# Side-chain swaps in a nanobody against a DUF1795 protein

The target is a DUF1795 domain-containing protein from a Planctomycetaceae bacterium.

Target sequence: MSSPFDLQKQTPPLIISAAFIPVMAPLDAGQLTDSMLSTEKQRAKVLEEKTVIVGGRLATRLLVEKESGDKTVHHLRLFSPNGEKLFVFQINAQPETLESFMPEVEAIIESIKFE

Starting nanobody, numbered sequentially rather than by an antibody scheme: QVQLVESGGGLVQAGGSLRLSCAASGRTDDINIMGWFRQAQGKEREFVATIFWSSGGPYYTNSVKGRFTISRDDATNTVYLQMNSLKPEDTAIYYCAAEVNGNWFLFFQPRGYDYWGQGTQVTVSS

A model of the two together, with the target as the first chain:
């Protein structure tokens, strides 16, 4: 599968990435989502995990804190099943950078439309 | 820094089986996913299978479903690819790969991975 949705939007100093990931056996969309959530929580402190609405669809919103070398990094993720594909939105950033640009990030998230 | 070493390749008749191993060493605590890719002569490197490290959940390309099984051994930081019902079309160099930076949503593409092994040749004769 090629992904026409392999979109990367660079917002200085943040890089925002979004994609649709095909759901392939043996996993269904929920199981794929659970695997990705588990991967993000690996060696991480969960700061926020909740269900939100993105583009009219349910999404899991996850914010974790990880240590990368001597640095603290925040990972913000959205996972939203969309039929036989999984929508993924991601930002990795230092905590202060993500906090500074959170209003812009929230506006971008609110602007997401599916179909 | 992660080093990956593949083994287990070889020559096998159609219908036969092989088990590939990929041993990871170095800074393995950062690994998020590991996967297998293959490259047939004259073709681009293509996705075969990926395993999510924490959940162990597998993800396969369509042409190998039901025939190949990816698994892992946490104690030895080793990933396996059990290949059954092999076909001549499975002939390729098989590469192990690991992703450590957290940008793993491209796990089905070579560019989604940070470290690669040297490759092991699998040849399936008719």
């Amino acid at each position: 599968m090629s992904s026409p949705f392999d979109l990367q939007k660079q917002t200085p100093p943040l890089i925002i990435s979004a994609a649709f990931i095909p759901v392939m056996a043996p996993l269904d969309a929920g199981q794929l989502t659970d695997s990705m959530l588990s991967t993000e929580k690996q060696r991480a402190k969960v700061l926020e995990e909740k269900t939100v609405i993105v583009g009219g669809r349910l999404a899991t919103r996850l914010l974790v804190e990880k240590e990368s070398g001597d640095k603290t990094v925040h990972h913000l993720r959205l996972f939203s099943p969309n039929g036989e594909k999984l929508f993924v939105f991601q930002i990795n950033a230092q905590p202060e950078t993500l906090e500074s640009f959170m209003p812009e990030v929230e506006a971008i998230i609110e602007s997401i439309k599916f179909e | 820094q992660v080093q990956l070493v593949e083994s287990g390749g070889g020559l096998v008749q159609a219908g036969g089986s092989l088990r590939l191993s990929c041993a990871a060493s170095g800074r393995t605590d950062d690994i998020n996913i590991m996967g297998w890719f293959r490259q047939a002569q004259g073709k681009e490197r293509e996705f075969v299978a990926t395993i999510f490290w924490s959940s162990g959940g597998p993800y396969y390309t369509n042409s190998v479903k039901g025939r190949f099984t990816i698994s892992r051994d946490d104690a030895t930081n080793t990933v396996y690819l059990q290949m059954n019902s092999l076909k001549p079309e499975d002939t390729a160099i098989y590469y192990c790969a690991a992703e450590v930076n957290g940008n793993w949503f491209l796990f089905f593409q070579p560019r989604g991975y940070d470290y690669w092994g040297q490759g092991t040749q699998v040849t399936v004769s008719s």

Every structure and every change in binding described here is computed, with no measurement to confirm it.

1. What does Asn32→Asp do in the nanobody's CDR1 loop? Computed binding goes down. Asn32 rests against the target's Thr39, whereas the variant cannot be placed on the target with confidence. The two side chains are similar in shape, so the new negative charge may be responsible, but there are no reliable contacts to check.

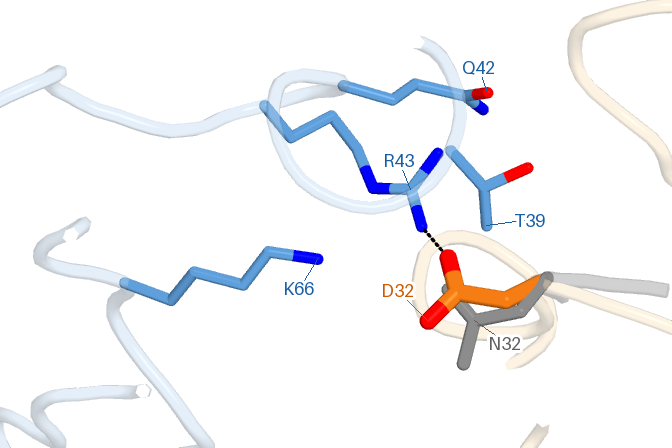
Asn32→Asp, with the old side chain in gray, the new one in orange, and target residues Thr39, Gln42, Arg43 and Lys66 in blue. These views use one predicted model apiece and draw its polar contacts as dashes; some don't hold up in repeat predictions, and the text doesn't count them.

2. How does Ser55→Asp fare in CDR2? It ranks worse than the starting design. Ser55 sits against the target's helical Ser35 and hydrogen-bonds to it, and with aspartate no convincing complex emerges. A small, neutral hydroxyl probably suits this close approach better than a carboxylate, which is costly to strip of water.

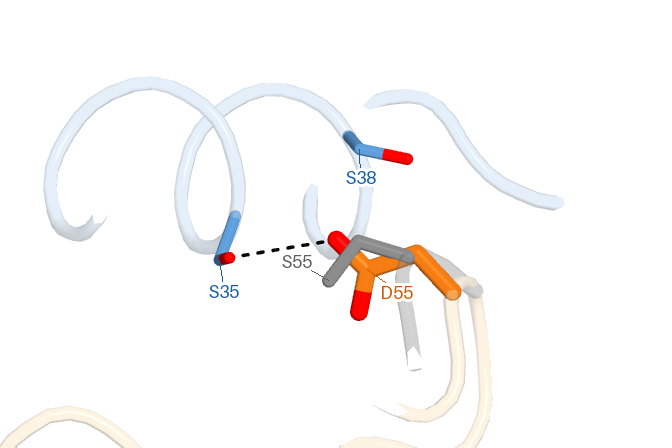
Ser55→Asp beside the target's Ser35 and Ser38.

3. What follows from Phe105→Ser in CDR3? The ranking is about the same, so the starting design stays. Phenylalanine lies across the target's strand residues Ser17, Ala19, Val88 and Gln90, and serine keeps to that patch while hydrogen-bonding to Ser17 and Gln90. The nanobody also shifts: among other changes, its Trp104 backbone gains a bond to target Gln90 and its Asn32 leaves target Thr39. Gains and losses may cancel.

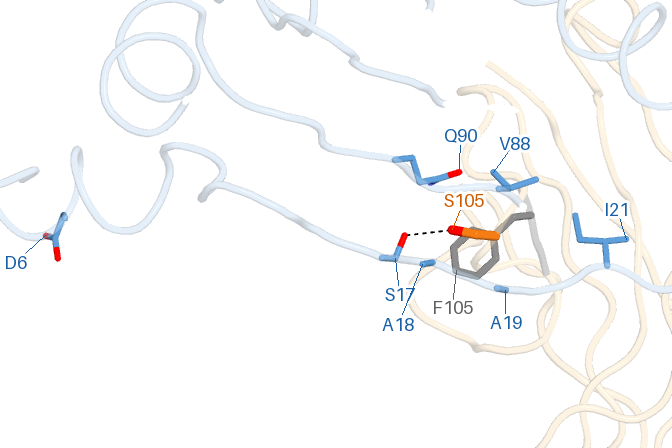
Phe105→Ser with the target's Ser17, Ala19, Val88 and Gln90.

4. Does Asp30→Ser in CDR1 make a difference? Computed binding is essentially unchanged, and the swap is not kept. The backbone of Asp30 hydrogen-bonds to the target's Arg43, which serine only grazes. That bond apparently contributes little.

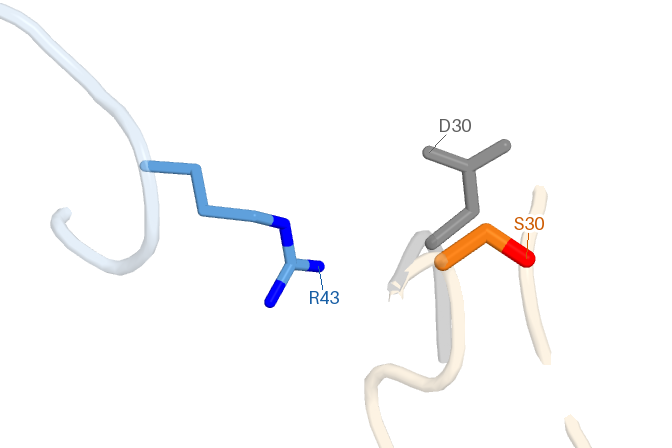
Asp30→Ser near the target's Arg43.

5. What happens with Tyr59→Phe in CDR2? The variant is predicted to bind more weakly than the start. Tyr59 nestles against the target's Pro22, Met24 and Leu32 and hydrogen-bonds to the Pro22 backbone. Phenylalanine keeps the ring but lacks the hydroxyl, a plausible cause, although its modelled placement is too uncertain to interpret.

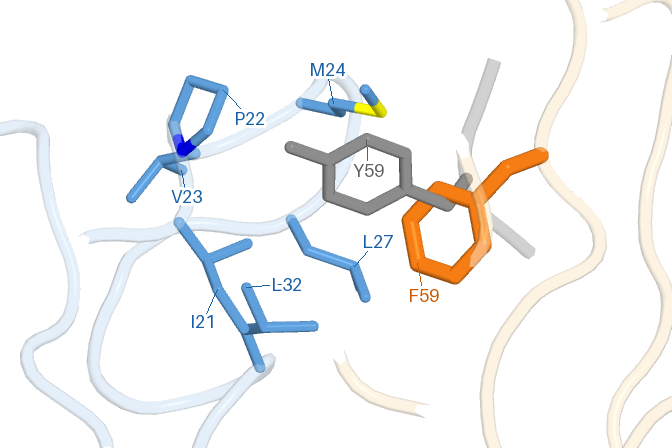
Tyr59→Phe among the target's Pro22, Met24 and Leu32.

6. Where does Asn103→Leu in CDR3 rank? Lower than the starting design, which remains the best design so far. Asn103 only brushes the target's Gln90 and Asn92, and the leucine variant has no dependable binding position. A greasy side chain may be ill-suited to these polar neighbors, but such faint contacts do not settle the matter.

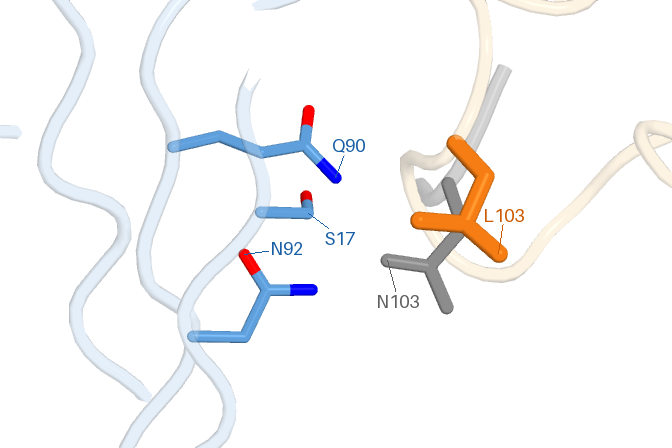
Asn103→Leu near the target's Ser17, Gln90 and Asn92.

7. What is the effect of Phe107→Leu in CDR3? Computed binding goes up, and the swap is carried forward. Phenylalanine presses on the target's Ile21 and Met36, while leucine just skims Met36. Elsewhere, the backbones of nanobody Asn101 and Trp104 gain hydrogen bonds to target Asn92 and Gln90, respectively, though some packing around CDR2 is lost. The smaller hydrophobic side chain may let CDR3 settle against the target's strands.

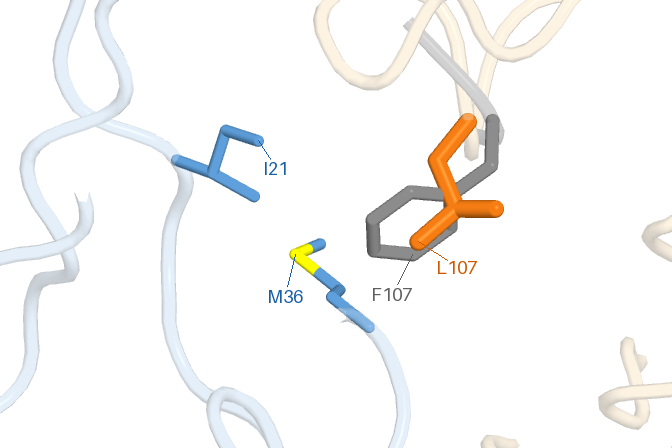
Phe107→Leu with the target's Ile21 and Met36.

8. With Leu107 in place, how does Phe105→Pro do? It ranks higher and becomes the best design so far. Proline gives up the ring's contact with the target's Ile21 but still covers Ser17, Ala18, Ala19, Val88 and Gln90. The nanobody's Gly102 backbone gains a hydrogen bond to Gln90 and its Phe108 reaches Ile21, while its Asn101 loses the bond to target Asn92. Proline restricts the backbone, which may hold the loop in a suitable shape.

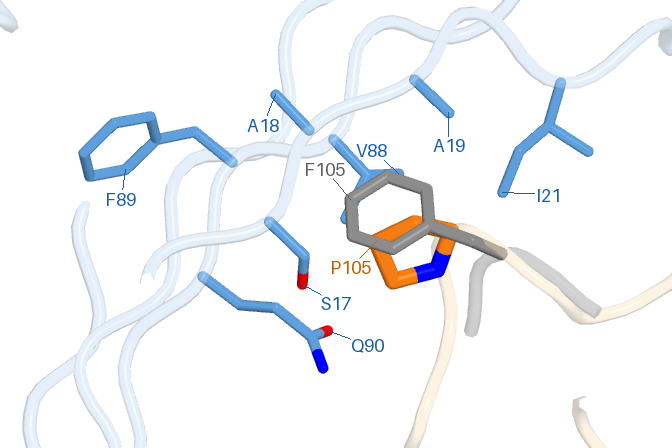
Phe105→Pro with the target's Ser17, Ala18, Ala19, Ile21, Val88 and Gln90.

9. What comes of Asn101→Ser in CDR3? The ranking holds level, so asparagine stays. Either residue makes only glancing contact with the target's His75, Arg77 and Asn92, suggesting that this side chain does little. Nanobody Phe108 loses touch with target Ile21 at no evident cost.

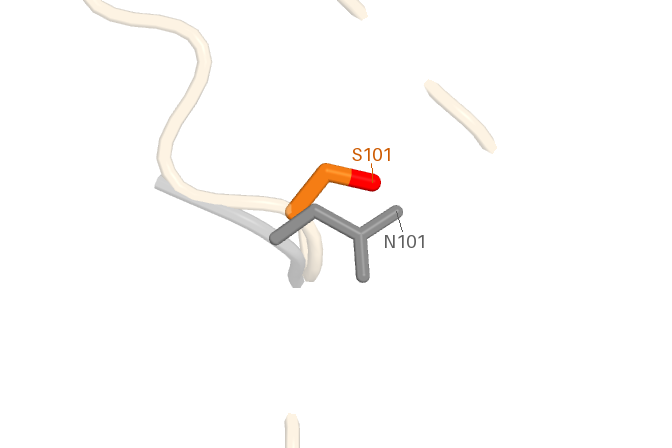
Asn101→Ser, with no target residue close enough to be drawn.

10. How does the design respond to Asn103→Tyr? It ranks worse, and the swap is dropped. Asparagine hardly reaches the target's Gln90, whereas tyrosine lies against Gln90 and Ser17 and hydrogen-bonds to the latter. These added contacts do not explain the decline.

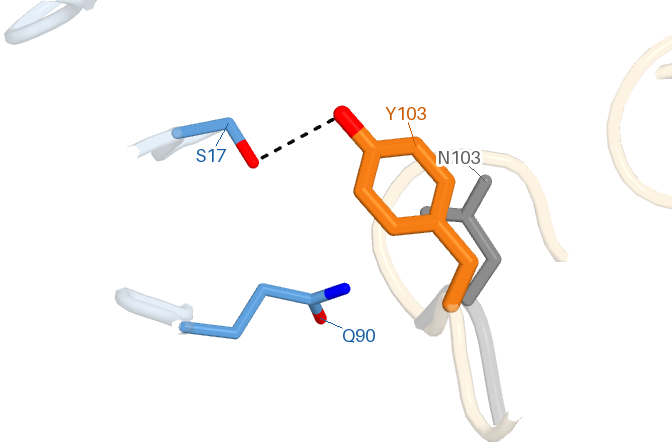
Asn103→Tyr beside the target's Ser17 and Gln90.

11. What does Gly57→Ser do in CDR2? This variant is predicted to bind more tightly and takes over as the best design so far. Glycine scarcely meets the target's Leu27 and Ser35, but serine leans on Leu27 and hydrogen-bonds to Ser35. Nearby, nanobody Ser54 gains a bond to target Ser38, and nanobody Pro58 and Tyr59 pick up contact with target Pro26 and Met24. A small polar side chain seems to fill a gap and help seat the loop.

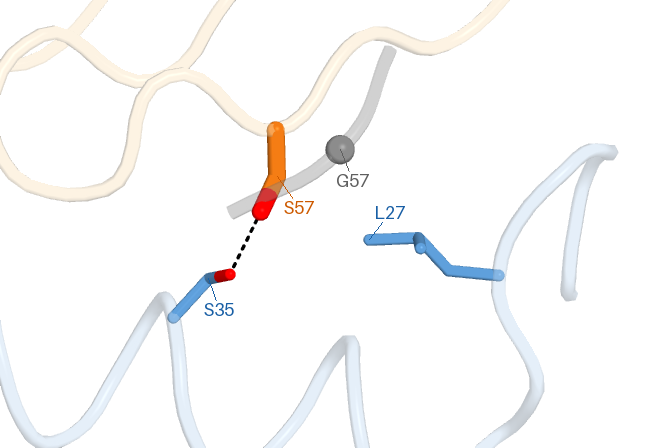
Gly57→Ser with the target's Leu27 and Ser35.

12. How does Asn103→Trp compare? Computed binding goes down, so Asn103 remains. Its light touch on the target's Gln90 gives way to tryptophan resting on the target's Ile15. Since leucine and tyrosine also rank lower, the loop may need something compact and polar here, whatever contacts a bulkier residue offers.

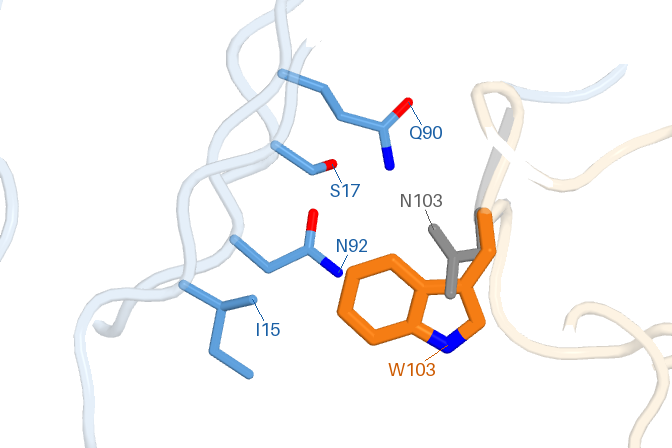
Asn103→Trp with the target's Ile15, Ser17, Gln90 and Asn92.

13. What about Tyr59→Lys in CDR2? It ranks lower and is set aside. In the best design so far, the tyrosine lies against the target's Met24, Leu27 and Leu32. Lysine still touches Met24 and Leu27 and hydrogen-bonds to the Met24 backbone, but it loses Leu32. A flexible, charged chain probably covers this hydrophobic patch less well than tyrosine does.

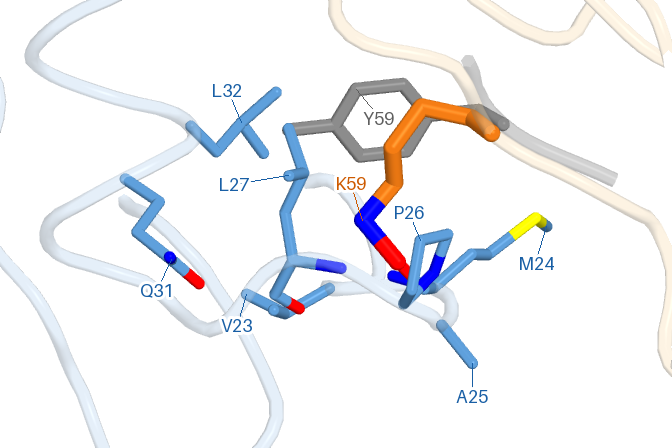
Tyr59→Lys among the target's Met24, Leu27 and Leu32.

14. What happens with Phe108→Arg in CDR3? The design ranks better, and the swap is kept. Phenylalanine by now contacts the target's Pro22 and Met24, and arginine retains only Pro22. Nanobody Tyr59 regains its hydrogen bond to the Pro22 backbone and Leu107 meets target Ile21, while framework residues Phe47 and Tyr60 lose contacts with target Met24 and Ala25. No salt bridge appears, so the benefit may come from how the neighbors resettle.

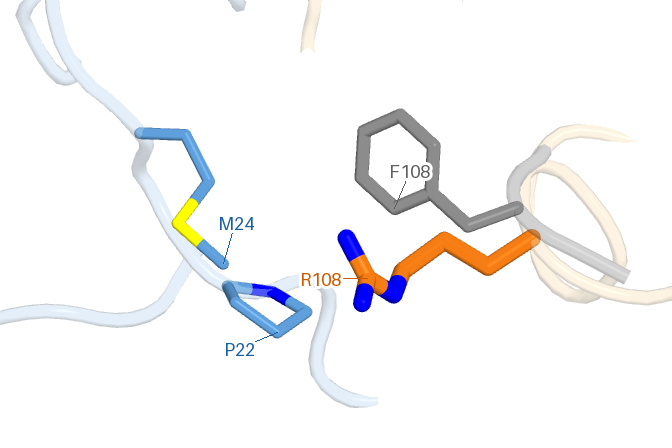
Phe108→Arg beside the target's Pro22 and Met24.

15. How does Trp104→Ser in CDR3 turn out? Computed binding goes down sharply, and tryptophan stays. Trp104 spans the target's helical Met36 and Thr39 and its strand residues Phe79 and Val88, hydrogen-bonding to Glu40 through its side chain and to Gln90 through its backbone. The serine variant yields no trustworthy complex, probably because so small a residue leaves this largely hydrophobic pocket empty.

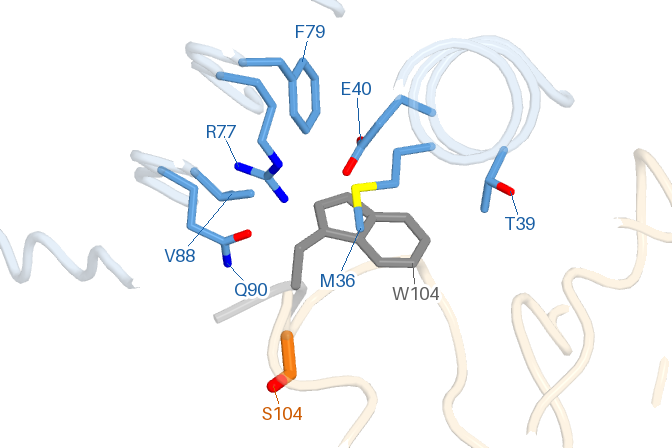
Trp104→Ser laid onto the earlier design's pose, with the target's Met36, Thr39, Glu40, Phe79, Val88 and Gln90.

16. What does Asn32→Tyr do in CDR1? It ranks about the same as the best design so far and is not adopted. Asparagine touches the target's Thr39, while tyrosine also reaches Glu40, Arg43 and Lys66, hydrogen-bonding to the lysine. The nanobody's Gly102 backbone loses its bond to target Gln90, however, which may offset the broader contact.

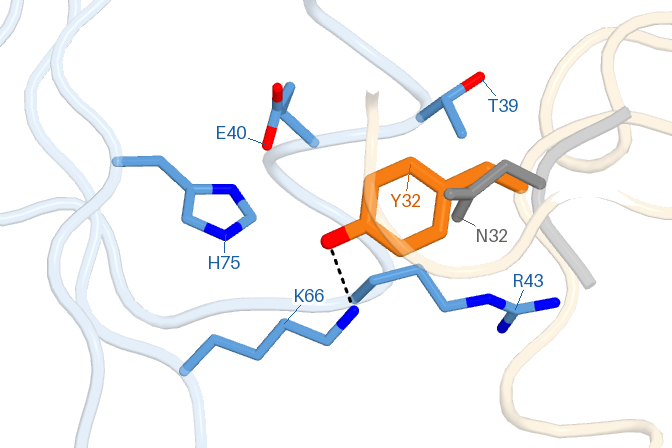
Asn32→Tyr with the target's Thr39, Glu40, Arg43 and Lys66.

The best design overall carries Gly57→Ser + Phe105→Pro + Phe107→Leu + Phe108→Arg. It ranks far higher than the start, and its interface is predicted with confidence.

Final sequence: QVQLVESGGGLVQAGGSLRLSCAASGRTDDINIMGWFRQAQGKEREFVATIFWSSGSPYYTNSVKGRFTISRDDATNTVYLQMNSLKPEDTAIYYCAAEVNGNWPLLRQPRGYDYWGQGTQVTVSS

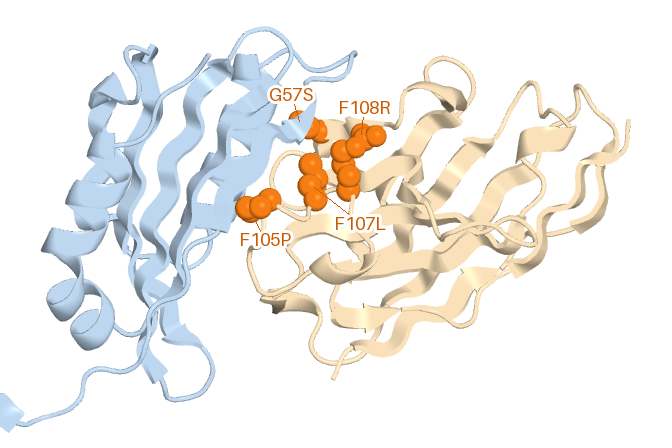
The final complex, with the target in pale blue, the nanobody in pale orange, and side chains that differ from the start as orange spheres.

What does this target want from a binder? Above all, the predictions favor keeping the nanobody's Trp104, whose large ring fits between the target's helix and strands and donates a hydrogen bond to target Glu40. Around it, they prefer proline at 105, leucine at 107 and arginine at 108 to the original phenylalanines. In that arrangement, the CDR3 backbone hydrogen-bonds to the target's Arg77, Gln90 and Asn92.

In CDR2, the predictions favor small hydroxyl side chains at 55 and 57, both bonding to target Ser35. They also favor tyrosine at 59, with a ring for target Met24 and Leu32 and a hydroxyl for the Pro22 backbone. The nanobody's Phe52 and Ser54 line the target's helix too, though no swap tests them.

The changes to avoid, by these predictions, are aspartate at nanobody positions 32 and 55, phenylalanine or lysine at 59, a bulkier hydrophobic or aromatic residue at 103, and serine at 104. Extra contact alone is a poor guide: tyrosine touches more of the target at both 32 and 103, yet neither swap raises computed binding.